The starting design was a nanobody against a DUF934 domain-containing protein from Crenobacter. It sat side-on, meeting the target's helices and loops with its framework as well as its CDRs. All structures and changes in binding described here were computed, and none was measured.

Target sequence: MHNLVKEGVPAEDAWQLVREGEGELPAGDLILPLARFVSGERAPHGRTAAWFAPDDDPLAAAADVLALPLLAVDFPAFTDGRGYSVGRLLRERRAFAGELRAIGDVQRDQLHFLHQVGFDSFAIRADLNAADAAGALADFSAGCQTSWRRRQGRGLHV

Starting design: QVQLVETGGGSVQAGDSLTLSCAASERISSFDVMGWYRQVPGKEREPVAALTIGSGNTNYADSVEGRFTISRDNAKNTMYLRMSSLKPEDTAVYYCAALRIDSSHQAHIYWGQGTQVTVSS

Predicted structure:
């Protein structure tokens, strides 16, 4: 279970996060490690999504990855800046239009910066209060999502 | 260390305009995102506007869109918030903030000390 913030509010999460090194895939809607998705693995019953490690290259992602309904980006530490770049490249260079989720060590002070670069949902640390974190985005996330979605919806122009 | 210093706050009447400045101790081009927040006493700090330095993309809180404009002057190492059609509910301490992702891929968030804006009805 995740502490999920989506559209500026706490939200229920339909997705299960599968970490690296896990064995057989559980049932349900799954967010797989990118490498396992690329190897051909899929949710046995449910939808499939993928997550990028900080070292995964969004510019090398194939069309089947970019067609997924959700892509997540892992932040192993809140001071790790690589995920900002991955998310921005997915939106601006690859024109990913699906749900872009920040996962891992995601904290309140980061949310609006993450949102500015293209993230629109946030699985915050289990020890943090999602309602308090959502307050940081309530008015801002509606405006930001509209702005980047309008730009991304026009596609290839920015 | 990086320092951000806000100026331009003050007391004005509803309907007036005011421009805030955020002077940075380093080049604006060294940041990835810059923005403005505000805080009313007893409430949490809330975002107002943001600017992605590389792309120039801007975003605004719904409550200020159409009235506030974020901009920058790279030669002066200064970011601005032009506020027009001010309302009493815009009364707050305004902070500038910046995100930098350094060459070692570490994310840093810097905050200014704040400047008071008071809008009288």
């Amino acid at each position: 279970m995740h502490n999920l913030v989506k559209e500026g509010v706490p939200a229920e999460d339909a997705w299960q996060l599968v970490r690296e090194g896990e064995g057989e895939l559980p049932a349900g809607d799954l967010i797989l490690p990118l490498a396992r998705f690329v190897s051909g693995e899929r949710a046995p019953h449910g939808r499939t999504a993928a997550w990028f490690a900080p070292d995964d290259d969004p510019l090398a992602a194939a069309a089947d990855v970019l067609a997924l309904p959700l892509l997540a980006v892992d932040f192993p530490a809140f001071t790790d800046g690589r995920g900002y770049s991955v998310g921005r490249l997915l939106r601006e260079r690859r024109a990913f239009a699906g749900e872009l989720r920040a996962i891992g060590d995601v904290q309140r002070d980061q949310l609006h910066f993450l949102h500015q670069v293209g993230f629109d949902s946030f699985a915050i640390r289990a020890d943090l209060n999602a309602a308090d974190a959502a307050g940081a985005l309530a008015d801002f996330s509606a405006g930001c999502q509209t702005s980047w979605r309008r730009r991304q919806g026009r596609g290839l122009h920015v | 260390q990086v320092q951000l210093v806000e100026t331009g706050g003050g007391s004005v009447q509803a309907g007036d305009s005011l421009t805030l400045s955020c002077a940075a101790s380093e080049r604006i081009s060294s940041f990835d995102v810059m923005g403005w927040y505000r805080q009313v006493p007893g409430k949490e700090r809330e975002p107002v506007a943001a600017l992605t330095i590389g792309s120039g993309n801007t975003n605004y809180a719904d409550s200020v869109e159409g009235r506030f404009t974020i901009s920058r002057d790279n030669a002066k190492n200064t970011m601005y918030l032009r506020m027009s059609s001010l309302k009493p509910e815009d009364t707050a301490v305004y902070y500038c903030a910046a995100l930098r992702i350094d060459s070692s891929h570490q994310a840093h968030i810097y905050w200014g000390q704040g400047t008071q804006v008071t809008v009288s009805s």

Residues were numbered sequentially along each chain, without an antibody scheme. CDR3 lay against target T79, G81, Y84 and F113, while CDR1 and CDR2 converged on target Q116. The framework covered target R108, H112 and F140. Each candidate was made from, and compared with, the best design so far, called the incumbent.

The first candidate changed T to S at position 52, which hydrogen-bonded to target Q116, and I to L at position 109, which touched target F113. Its affinity was estimated to be lower than the incumbent's. Both contacts survived and L109 also reached target D109, so the contacts did not explain the decline.

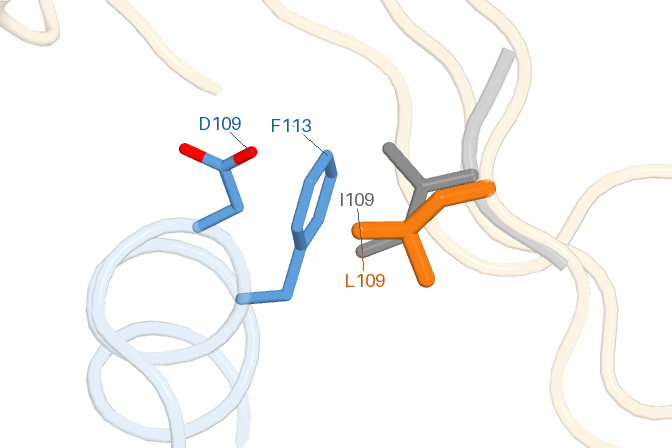
I to L at position 109 near target D109 and F113, with the old side chain gray, the new one orange and target residues blue. In every panel, a dashed line is a polar contact in that particular model; a bond that most other predictions lack is treated as absent in the text.

A to L at position 107 replaced a CDR3 residue that lay against target T79 and Y84 and shared a backbone hydrogen bond with the former. Predictions suggested that this candidate might well bind less avidly. Leucine kept those interactions and added target G81, but its bulk may have fitted poorly where the backbones met.

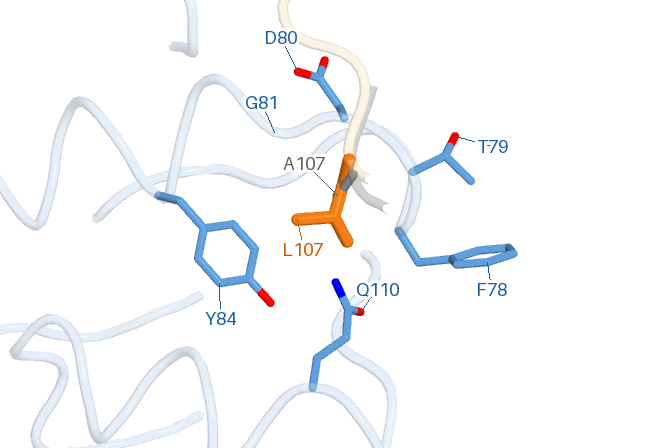
A to L at position 107, with target T79, G81 and Y84.

S to I at position 55 accompanied N to I at position 59. S55 had grazed target E92, while N59 had hydrogen-bonded to target Q116 and touched target C144. Far weaker binding was computed. The candidate could not be placed reliably, perhaps because two hydrophobic side chains suited these polar surroundings poorly.

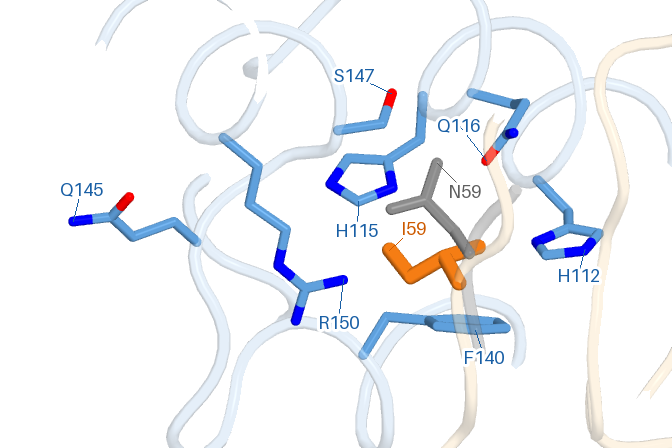
N to I at position 59, with target H115, Q116 and F140.

I to Y at position 109 revisited the CDR3 contact with target F113. Affinity was estimated to be higher, and this candidate became the incumbent. Tyrosine rested against target F78, Q110 and F113, and hydrogen-bonded to target Y84 and the F78 backbone. Its ring probably filled the site while carrying a hydroxyl to polar partners that isoleucine could not use.

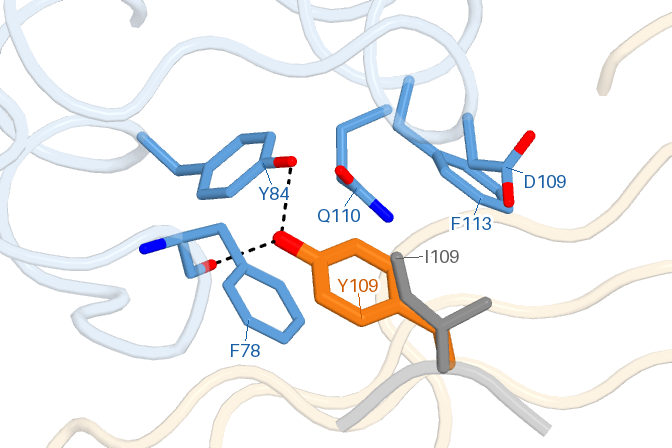
I to Y at position 109, with target F78, Y84 and F113.

I to Q at position 101 altered a contact with target G81 and Y84. As modelled, this candidate might well bind much as before, and the incumbent stayed. Glutamine kept target G81 and traded target Y84 for a hydrogen bond to nearby S85, plausibly an even exchange.

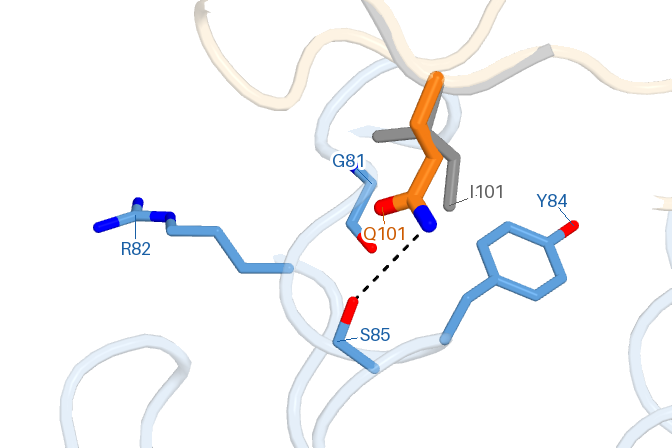
I to Q at position 101, with target G81, Y84 and S85.

V to E at position 33 replaced a CDR1 residue touching target F113 and Q116. The computed result was weaker binding. Glutamate retained only the F113 contact, and binder N57 no longer lay against target R151. A charge beside the aromatic ring was probably costly to bury.

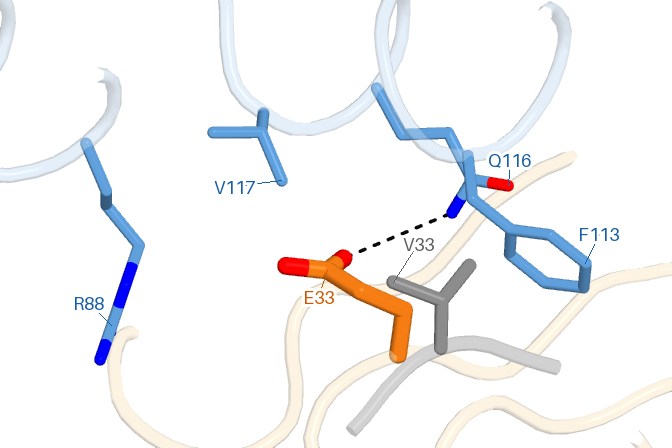
V to E at position 33, with target F113 and Q116.

L to F at position 99 enlarged a side chain seated against target Y84 and F113. Estimated affinity fell below the incumbent's. Phenylalanine kept both partners, but CDR2 contacts rearranged, suggesting that the rigid ring nudged the binder from its fit.

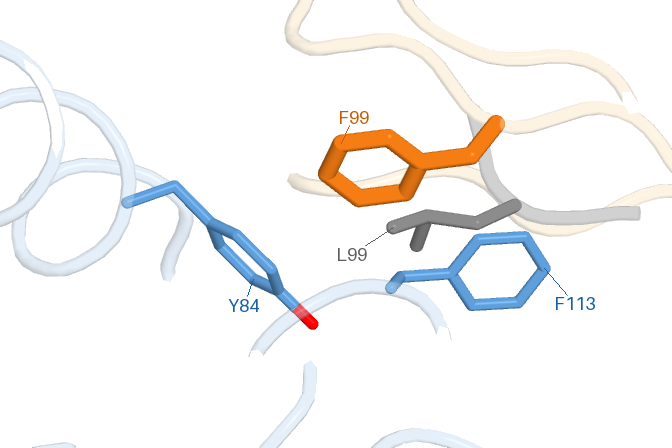
L to F at position 99, with target Y84 and F113.

L to T at position 99 was paired with A to Y at position 107. The leucine had touched target Y84 and F113, and the alanine target T79. By prediction, this binder might well bind far less avidly. No dependable pose emerged. Lost hydrophobic surface at 99, crowding at 107, or both could have been responsible.

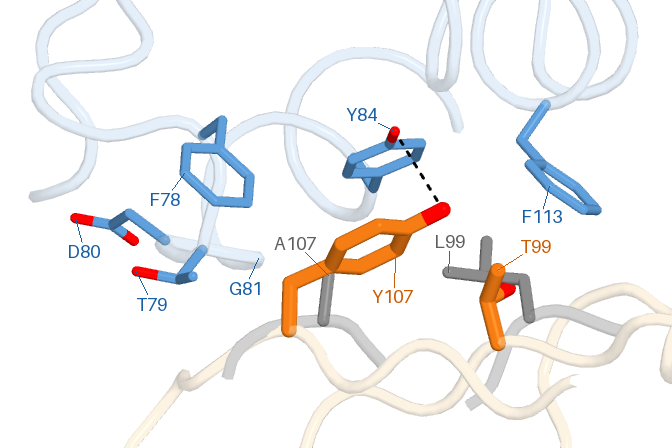
L to T at position 99 and A to Y at position 107, with target T79, Y84 and F113.

D to Y at position 32 replaced a CDR1 residue without a lasting target contact. Tighter binding was computed, and the change was carried forward. Tyrosine lay against target R88 and V117. It probably extended the interface because a broad ring can cover both an arginine and a hydrophobic neighbour.

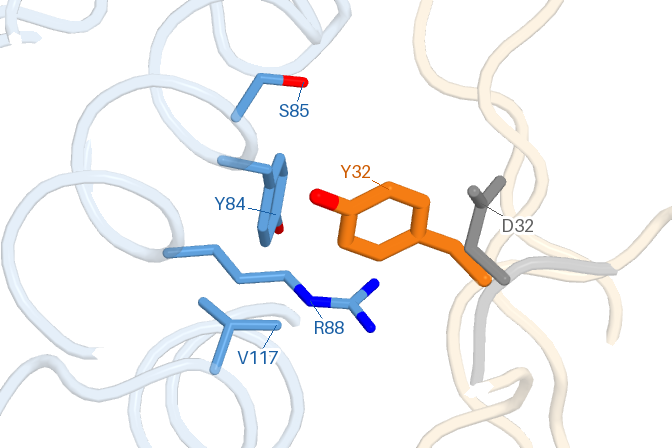
D to Y at position 32, with target R88 and V117.

A to V at position 98, which only brushed target F113, was combined with A to L at position 107, beside target T79. Affinity was estimated to be far below the incumbent's. V98 remained marginal. L107 reached target G81 and Y84, while binder Y109 lost its hold on target F78 and its hydrogen bond to target Y84. The leucine may have competed with that tyrosine for space.

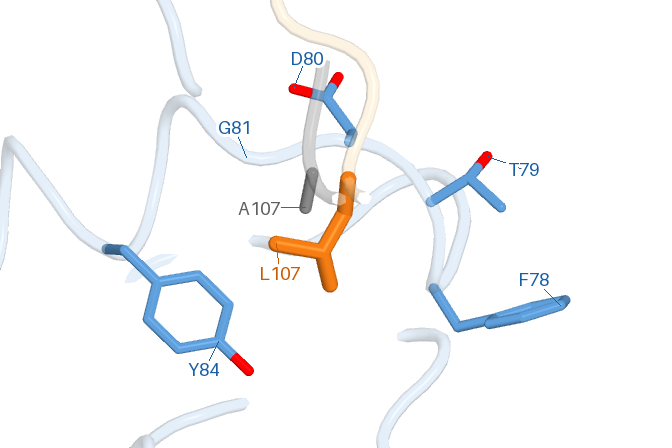
A to L at position 107, with target F78, T79 and Y84.

A to R at position 107 put a long, charged residue at the backbone contact with target T79. Modelling indicated that the binder might well bind much less avidly. Its placement was uncertain, but the result was consistent with little room at this position.

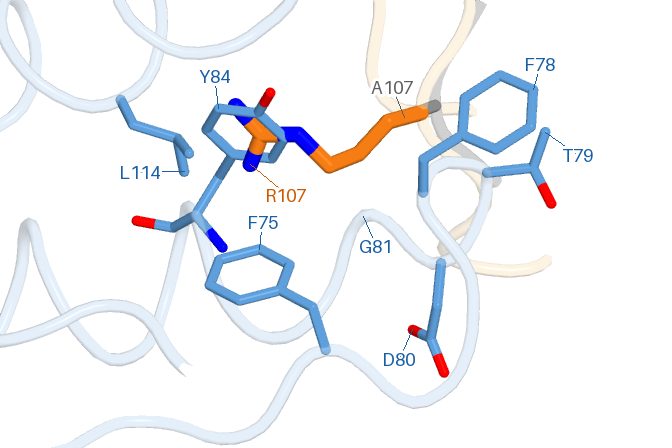
A to R at position 107, laid onto the earlier design's pose, with target F78, T79 and Y84.

A to V at position 50 came with N to L at position 59. In the incumbent, A50 touched target H112 and Q116, while N59 touched target F140 and hydrogen-bonded to target H115. Computed binding was far weaker. V50 kept only target Q116, and L59 met target F140 and W148 without a hydrogen bond. Binder N57 also lost its backbone bond to target Q116, so disrupted polar contacts were a likely cause.

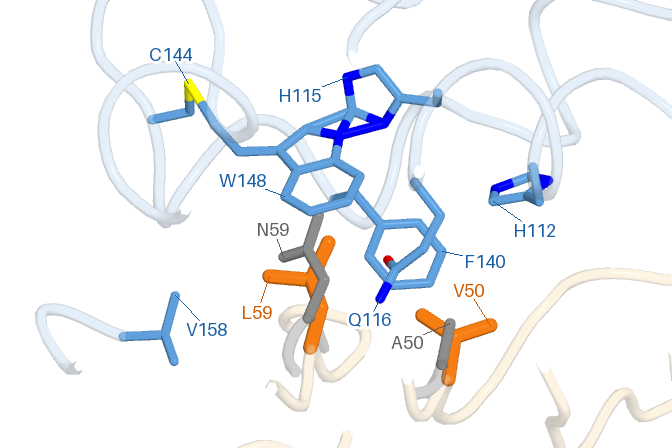
A to V at position 50 and N to L at position 59, with target H115, Q116 and F140.

L to G at position 51 was joined by N to F at position 57. L51 had skimmed target Q116, while N57 had hydrogen-bonded to target R151 and, through its backbone, to target Q116. Estimated affinity exceeded the incumbent's, and both changes were kept. G51 remained peripheral, whereas F57 preserved the backbone bond and nestled against target S147, W148 and R151. Aromatic packing plausibly helped, although neither change was tested alone.

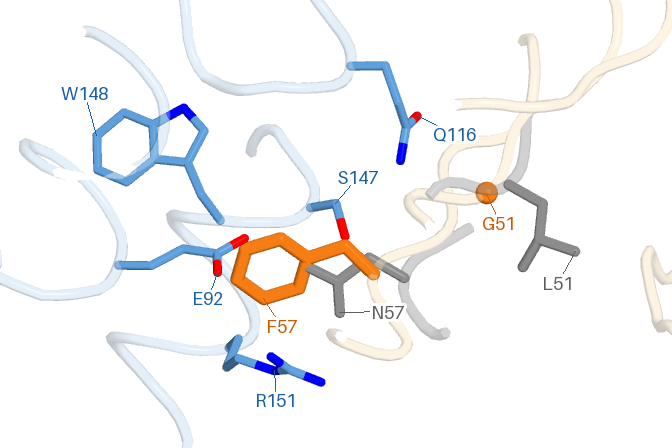
L to G at position 51 and N to F at position 57, with target Q116, W148 and R151.

T to N at position 52 and F to N at position 57 replaced residues that both hydrogen-bonded to target Q116. T52 had also touched target R88, and F57 the patch around target W148. This candidate, the predictions suggested, might well bind less avidly. The Q116 bonds persisted, but those other contacts vanished and the pose shifted, so lost packing probably contributed.

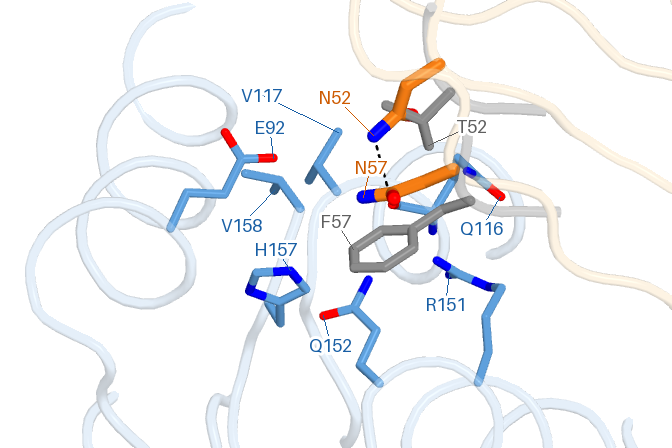
T to N at position 52 and F to N at position 57, with target Q116 and R151.

I to G at position 53, whose backbone bonded to target R88, accompanied F to S at position 57, whose ring covered target S147, W148 and R151. Much weaker binding was computed. G53 made no persistent contact, and S57 kept only its backbone bond to target Q116. Removing the ring and loosening CDR2 may both have mattered.

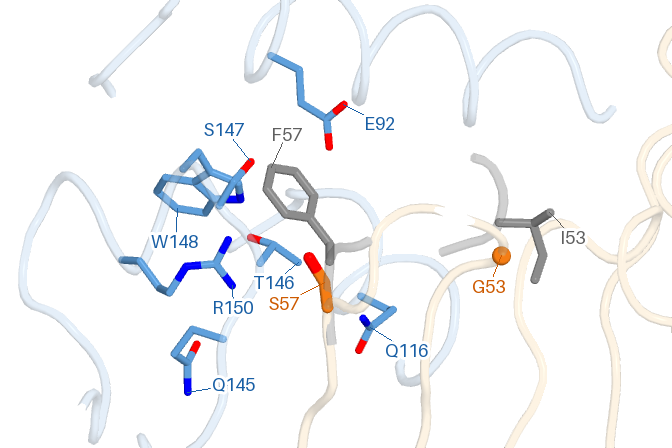
I to G at position 53 and F to S at position 57, with target Q116, S147 and W148.

The best design overall carried D to Y at position 32, L to G at position 51, N to F at position 57 and I to Y at position 109. It was predicted to bind far better than the starting design, with a confidently modelled interface.

Final design: QVQLVETGGGSVQAGDSLTLSCAASERISSFYVMGWYRQVPGKEREPVAAGTIGSGFTNYADSVEGRFTISRDNAKNTMYLRMSSLKPEDTAVYYCAALRIDSSHQAHYYWGQGTQVTVSS

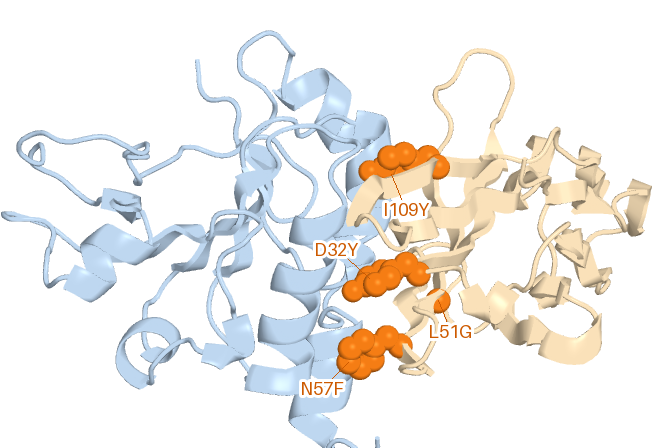
The final complex, with the target pale blue, the binder pale orange and side chains differing from the start as orange spheres.

Against this target, the predictions favored aromatic side chains at selected binder positions: Y109 for packing and hydrogen bonding around target F78 and Y84, Y32 against target R88 and V117, and F57, introduced alongside G51, against target W148 and R151. They favored keeping the aliphatic V33 and L99 over target F113, and the small A107 at the backbone pairing with target T79. Binder A50, T52, I53 and N59 also appeared worth keeping, along with the CDR2 hydrogen bonds to target Q116, although these residues were changed only in combinations. Position 101 accepted either isoleucine or glutamine. The predictions disfavored bulk at 107, a negative charge at 33 and phenylalanine at 99, as well as paired changes that made 59 hydrophobic or removed the ring at 57.